A phenylalanine near the N-terminus of an ArsR-family transcriptional regulator from Alphaproteobacteria marks a largely hydrophobic, helical binding site. Against it lies a 64-residue minibinder with two helices. Every structure and binding effect described here is a model's prediction, not an experimental finding.

Target: MDETSALTAFAALSNESRLRVVKALVEAGPDGLSAGEIAERLGATPSRASFHLSALADAGLVTSTKQSRSVRYAVRFEAMGGLARYLLEDCCKGNATARSCCG

Starting binder: SFAEFEGATKEELREFLRENREEIEKAAERLARRVEGDPPLSETMRKALRTFMILVDIFIDDDD

Modelled complex:
């Protein structure tokens, strides 16, 4: 993943409310949660939960799935891998001859 | 977009994170140190990286 996308994702994670949202979504797994369920867990209004979910989606950290009447959100696990690879990429840049780190 | 984690399954991703957990943490610490010369950015980045490592640990432990 590119540096701009990684920095955007890290910035989104530097907010306590959004941290709590992401933790709840990771714990919920692939079934995810609706904005109402997230609001309930955080003690927040549905509008506030939806605001944070939109910011996380814009940053690429969550996906939404439309199921008939509701939208369910889940962590995008590819983003977890992409951020981890971004961090590890420094291994290759810091070692001009290392072939095992570079892809 | 982050959609390009190259055909990996959820379990393959979990294994990747588990196998590299220590190196990922070291890399996050290295990144946090590189921005220390800009205190507002450094504090924000350090918090974000710690949050990310917490999420990594939750995801790794999710097979229960």
């Amino acid at each position: 993943m590119d540096e701009t996308s990684a920095l955007t994702a890290f910035a989104a994670l530097s907010n306590e409310s959004r941290l709590r949202v992401v933790k709840a979504l990771v714990e919920a797994g692939p079934d995810g949660l609706s904005a109402g369920e997230i609001a309930e867990r955080l003690g927040a209004t549905p509008s506030r939960a939806s605001f944070h979910l939109s910011a996380l989606a814009d940053a690429g950290l969550v996906t939404s799935t439309k199921q008939s009447r509701s939208v369910r959100y889940a962590v995008r696990f590819e983003a977890m891998g992409g951020l981890a690879r971004y961090l590890l990429e420094d291994c290759c840049k810091g070692n001009a001859t290392a072939r095992s780190c570079c892809g | 977009s982050f959609a390009e984690f190259e055909g990996a399954t959820k379990e393959e991703l979990r294994e990747f994170l588990r196998e590299n957990r220590e190196e990922i943490e070291k890399a996050a610490e290295r990144l946090a140190r590189r921005v220390e010369g800009d205190p507002p950015l450094s504090e924000t980045m350090r918090k974000a990286l710690r949050t990310f490592m917490i999420l990594v640990d939750i995801f790794i432990d999710d097979d229960d």

The binder's second helix covers that phenylalanine, the target's Phe10, along with Leu19 and Met80, while its first helix runs past the target's Phe77, Leu87 and Leu88. Substitutions are always in the binder, and each mutant is compared with the template, the best design so far.

## Mutant 1

Leucine replaces Phe5, a loop residue touching the target's Glu78 and Gly81. Tyrosine replaces Phe52, which sits in the second helix among the target's Phe10, Met80, Leu83, Ala84 and Leu87. Predicted binding is stronger, and this mutant becomes the template.

Tyr52 keeps those neighbors and adds hydrogen bonding to the backbone of Met80 and Ala84, plausibly anchoring the ring. Leu5 now meets Gly81 and Arg85, so it may share the credit.

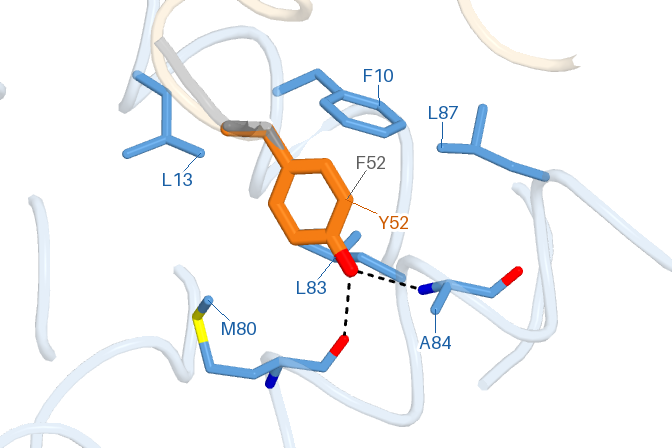
Tyrosine in place of Phe52 near the target's Phe10, Met80 and Leu87, with the old side chain gray, the new one orange and target residues blue. Only one of the repeated predictions is pictured each time, with dashes for its possible hydrogen bonds; the text goes by what most predictions agree on, which may be fewer bonds.

## Mutant 2

Tyrosine stands in for Glu23, which grazes the target's Leu88, and leucine for Ala48, which rests on the target's Phe10 and Ser14. Computed binding goes down sharply.

No reliable pose emerges. Leucine may crowd the second helix, but the two substitutions cannot be separated.

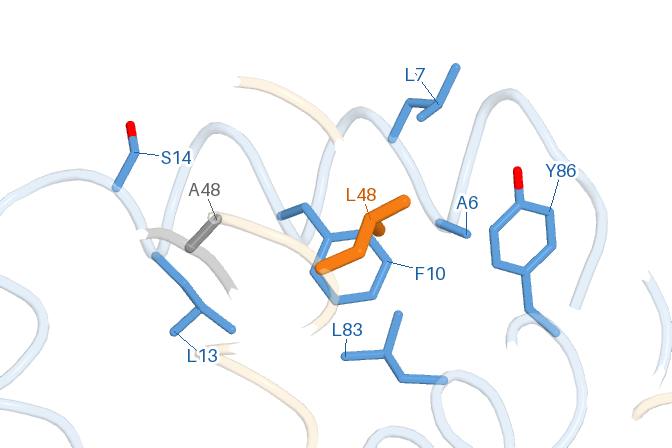
Leucine in place of Ala48, overlaid on the template's pose beside the target's Phe10 and Ser14.

## Mutant 3

In the second helix, alanine replaces Thr51, which touches the target's Leu13 and Leu19 and hydrogen-bonds to the former's backbone. Glutamate replaces Ile54, which only brushes the target's Lys23. The pair is predicted to be helpful and is carried forward.

Ala51 gives up the hydrogen bond but still touches both leucines, while Glu54 forms a salt bridge with Lys23. Charge pairing and a closer fit could both contribute.

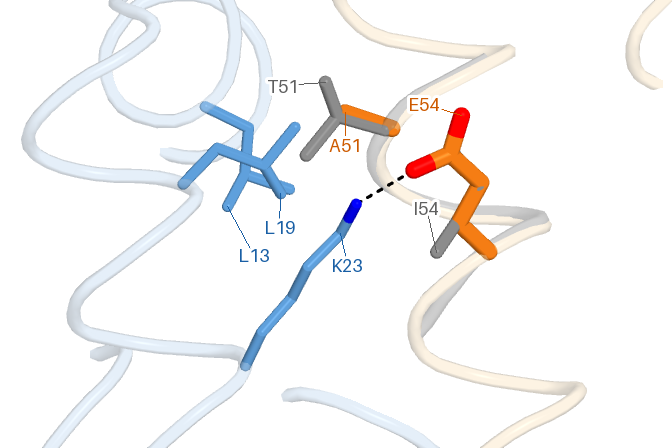
Alanine in place of Thr51 and glutamate in place of Ile54, with the target's Leu13, Leu19 and Lys23.

## Mutant 4

Methionine takes over from Phe2, a loop residue against the target's Arg85, Leu88 and Glu89. Phenylalanine takes over from the binder's Leu13, which meets the target's Phe77 and Gly81. The mutant underperforms in silico.

Met2 loses Leu88, and Phe13 trades Gly81 for Glu78. The larger ring may displace the first helix, whose Ala27 and Ala28 also lose contacts.

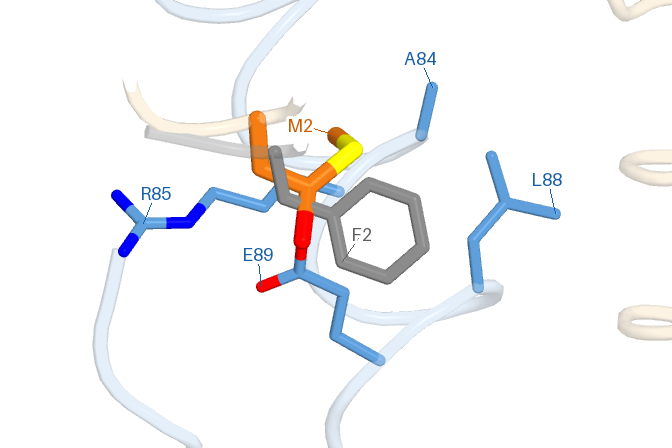
Methionine in place of Phe2, near the target's Arg85, Leu88 and Glu89.

## Mutant 5

Glycine replaces Ala28, which lies on the target's Leu87, and leucine replaces Ala48, next to the target's Phe10. Predicted binding is much weaker.

Gly28 scarcely reaches Leu87 and may loosen its helix. Leu48 touches Phe10 and Ser14, but the binder's Leu49 loses Phe10, suggesting that the added bulk acts as a wedge.

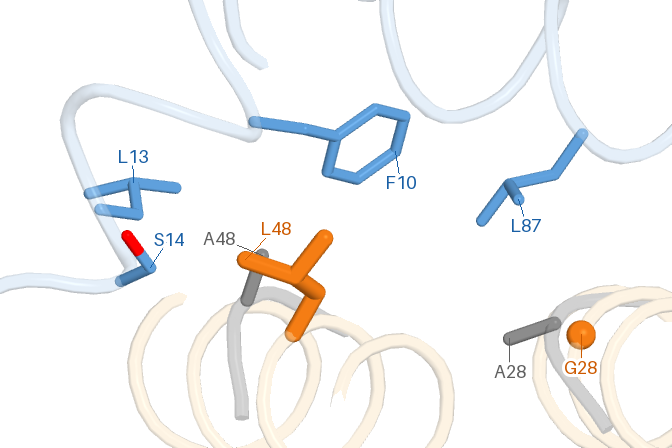
Leucine in place of Ala48 and glycine in place of Ala28, with the target's Phe10, Ser14 and Leu87.

## Mutant 6

Proline replaces Ala27, which contacts the target's Leu87 and Leu88. Phenylalanine replaces Leu55, nestled among the target's Leu13, Leu19, Val22, Lys23 and Met80. The result is a far poorer predicted binder.

Phe55 shifts toward Val26 and Val75, away from both leucines, and the binder's Tyr52 loses packing against Met80 and Ala84. The ring probably fits badly, while proline may distort the first helix.

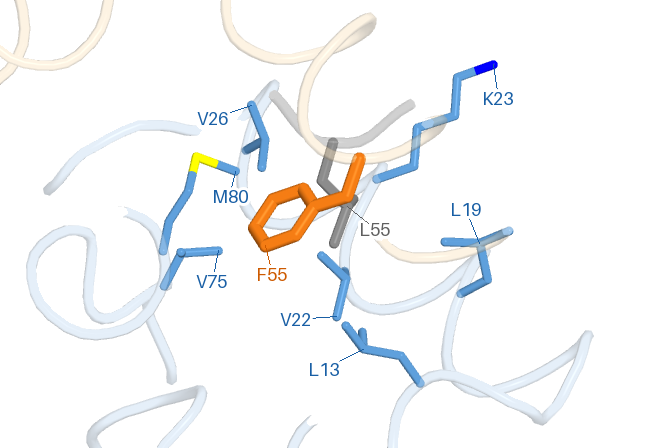
Phenylalanine in place of Leu55, among the target's Leu19, Val22, Val26 and Met80.

## Mutant 7

Histidine replaces Glu6, a loop residue salt-bridged to the target's Arg85, and glutamate replaces Tyr52 in its hydrophobic pocket. The combination is predicted to be very harmful.

His6 finds no lasting partner, and Glu52 retains only the target's Leu83. Exchanging a well-packed ring for a charge in nonpolar surroundings is the likelier cause.

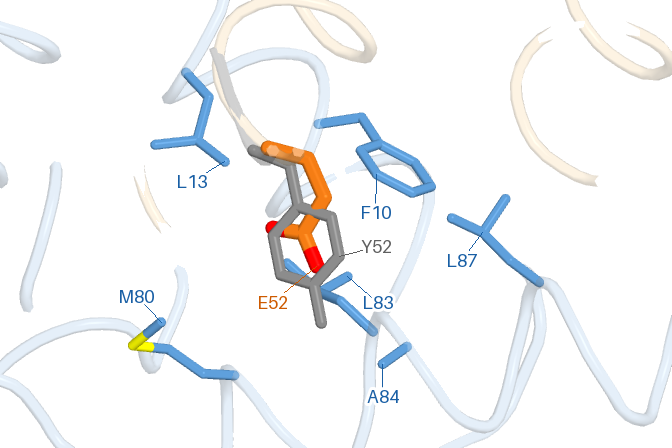
Glutamate in place of Tyr52, with the target's Phe10, Met80, Leu83 and Leu87.

## Mutant 8

This mutant has valine in place of Arg30, which leans on the target's Cys91, and glutamate in place of Ala51, beside the target's Leu13 and Leu19. Computed binding goes down.

Val30 still meets Cys91, but Glu51 loses Leu13. A carboxylate seems ill suited to this leucine patch.

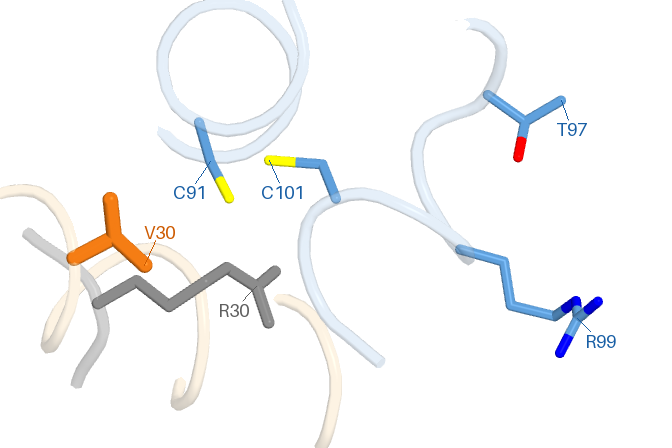
Valine in place of Arg30, near the target's Cys91 and Cys101.

## Mutant 9

Tyrosine replaces Leu49, which touches the target's Phe10 and Leu87, and leucine replaces Ala51 at the leucine patch. Predicted binding is weaker.

Tyr49 keeps both partners, whereas Leu51 exchanges the target's Leu13 for Ser14. The binder's Glu54 also loses packing against Lys23, as though extra volume lifts the helix.

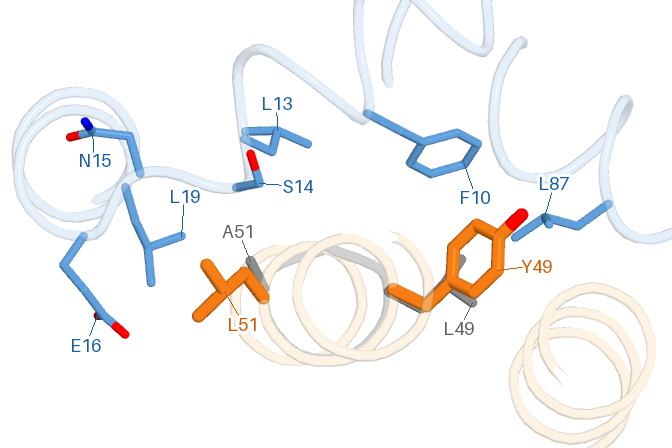
Leucine in place of Ala51 and tyrosine in place of Leu49, with the target's Phe10, Leu13, Leu19 and Leu87.

## Mutant 10

Proline replaces Ile24, which lies against the target's Ala84 and Leu88, and lysine replaces Glu54, the partner of the target's Lys23. In silico, the mutant underperforms severely.

Its placement on the target is uncertain. Proline could break the first helix, and the new lysine could repel Lys23.

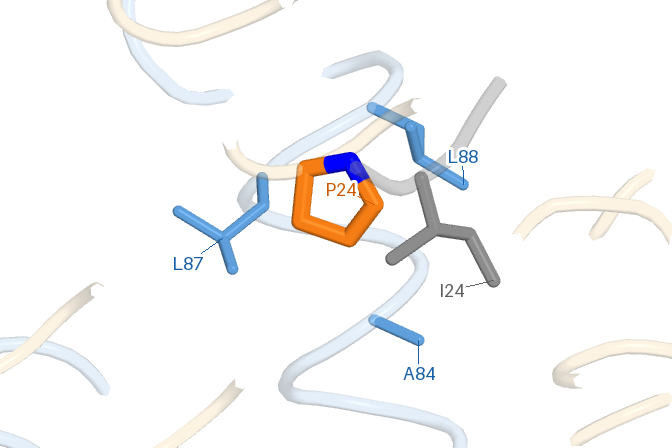
Proline in place of Ile24, near the target's Ala84, Leu87 and Leu88.

## Mutant 11

Glutamine stands in for Arg30, next to the target's Cys91, and valine for Ala51, over the target's Leu13 and Leu19. This is a poorer predicted binder.

Gln30 makes no stable contact, and Val51 keeps only Leu19. Even a modest branched side chain may be too much at position 51, though losing arginine could also matter.

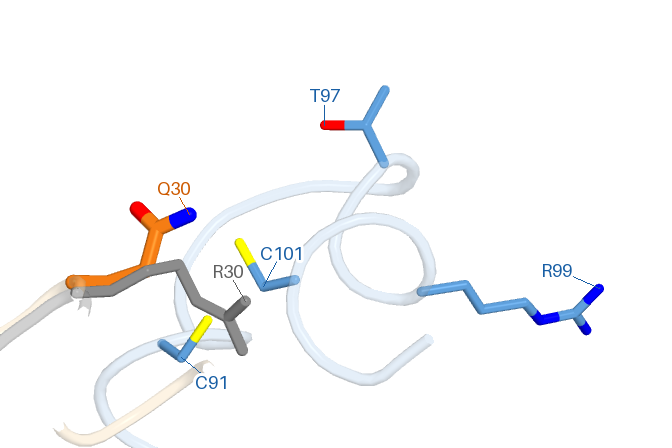
Glutamine in place of Arg30, near the target's Cys91 and Cys101.

## Mutant 12

Phenylalanine replaces the binder's Leu13, beside the target's Phe77 and Gly81, and lysine replaces Arg30, beside the target's Cys91. Together they are predicted to be harmful.

Phe13 adds Glu78 to its neighbors, while Lys30 merely skims Cys91 and Cys101. As in mutant 4, the binder's Ala28 leaves Leu87, consistent with the ring nudging the first helix.

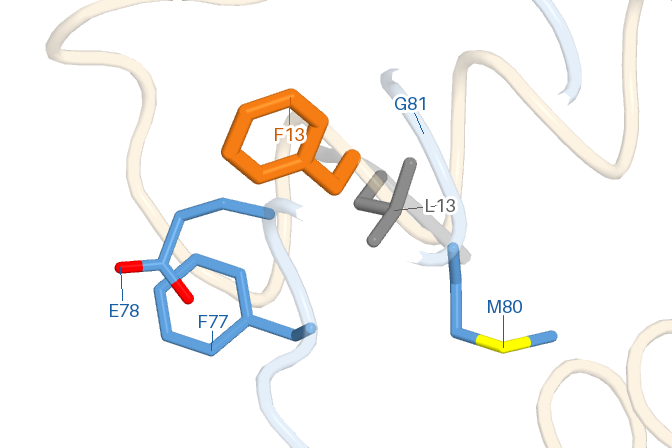
Phenylalanine in place of the binder's Leu13, with the target's Phe77, Glu78 and Gly81.

## Mutant 13

Leucine replaces both Lys10, which rests on the target's Phe77, and Ala48, which rests on the target's Phe10. Computed binding falls.

Leu10 additionally reaches Pro30, and Leu48 reaches Ala11 and Ser14, so these contacts alone do not explain the decline. Leu48 has now accompanied different substitutions, always unfavorably, which points to limited room there.

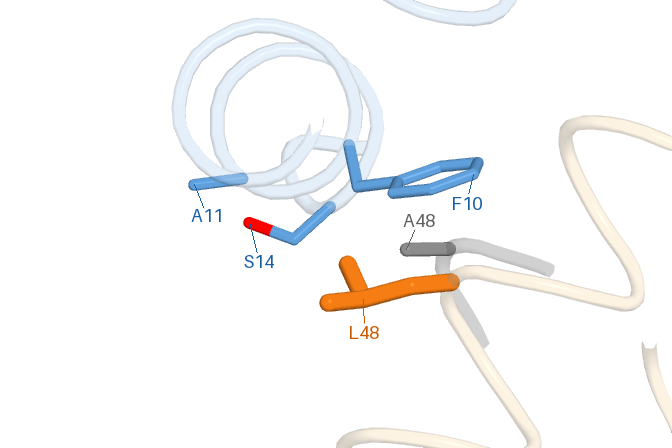
Leucine in place of Ala48, with the target's Phe10, Ala11 and Ser14.

## Mutant 14

Methionine replaces Phe2, near the target's Arg85, Leu88 and Glu89, and leucine replaces Phe59, which touches the target's Phe77. Predicted binding is essentially unchanged, and the template stays.

Met2 has no steady contact, while Leu59 meets Val26, Phe77 and Met80. Unless the effects cancel, both positions are tolerant, which casts suspicion on Phe13 in mutant 4.

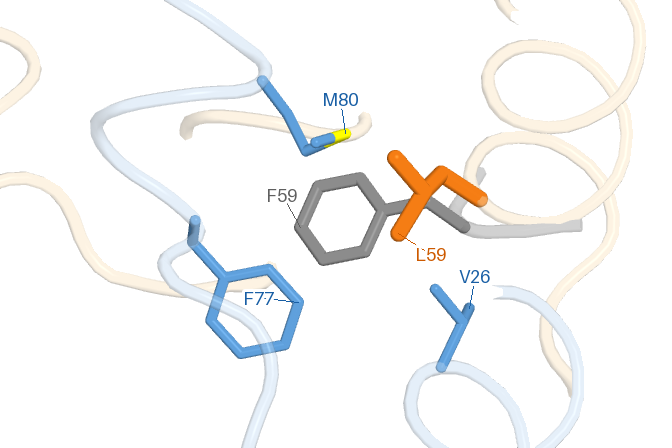
Leucine in place of Phe59, with the target's Val26, Phe77 and Met80.

## Mutant 15

Glycine replaces Leu31, which contacts the target's Leu87, and asparagine replaces Thr44, at the fringe of the target's Ser14. The mutant underperforms in silico.

Asn44 remains marginal, but Gly31 and the binder's Ala28 both lose Leu87. Reduced hydrophobic cover and a floppier helix are plausible reasons.

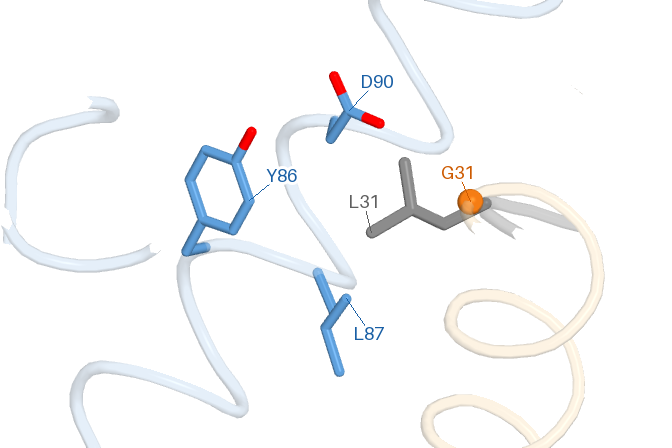
Glycine in place of Leu31, near the target's Tyr86, Leu87 and Asp90.

## Mutant 16

Arginine replaces Lys10, against the target's Phe77, and glycine replaces Ala48, against the target's Phe10. The mutant outperforms the template in silico, and both substitutions are kept.

Arg10 stays on Phe77. Gly48 only grazes the target, yet the binder's Thr44 now meets Ala11, and its Met45 meets Leu7 and Phe10. Removing a methyl group may let the helix settle closer, although arginine's contribution is not isolated.

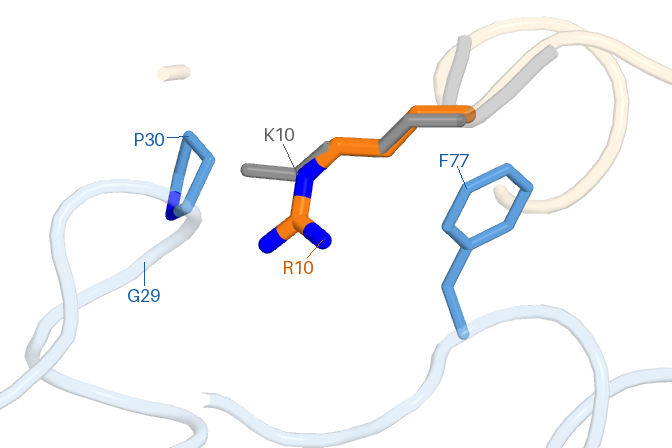
Arginine in place of Lys10, near the target's Gly29, Pro30 and Phe77.

## What the predictions favor

Mutant 16 is the best design overall, a far better predicted binder than the start, with a confidently modelled interface. It carries Leu5, Arg10, Gly48, Ala51, Tyr52 and Glu54.

Final binder: SFAELEGATREELREFLRENREEIEKAAERLARRVEGDPPLSETMRKGLRAYMELVDIFIDDDD

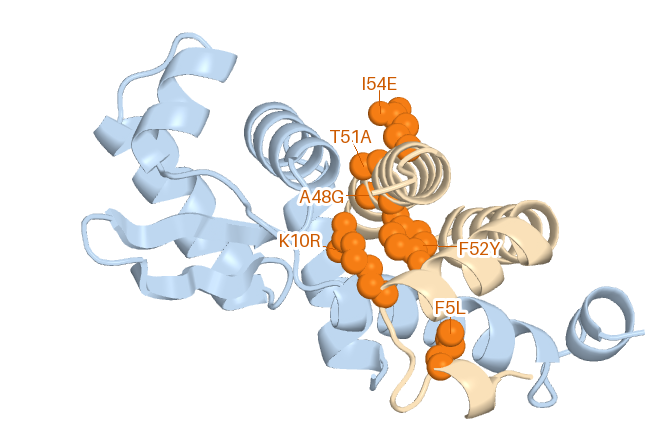
The final complex, with the target pale blue, the binder pale orange and side chains that differ from the start as orange spheres.

Because substitutions came in pairs, each preference is an inference. The predictions favor a closely seated second helix. Binder position 52 suits tyrosine, whose ring lies among the target's Phe10, Met80 and Leu87 while its hydroxyl can bond to backbone. Leucines at 49 and 55 extend the hydrophobic cover, positions 48 and 51 suit very small residues, and glutamate at 54 complements the target's Lys23.

Along the first helix, the predictions favor arginine at 10 and leucine at 13 against the target's Phe77, nonpolar residues at 24, 27, 28 and 31 facing its Leu87 and Leu88, and arginines at 30 and 34 beside its Cys91 and Asp90. They disfavor bulk at 48 and 51, aromatic rings at 13 and 55, glutamate at 52, lysine at 54, and proline or glycine along the first helix's binding face.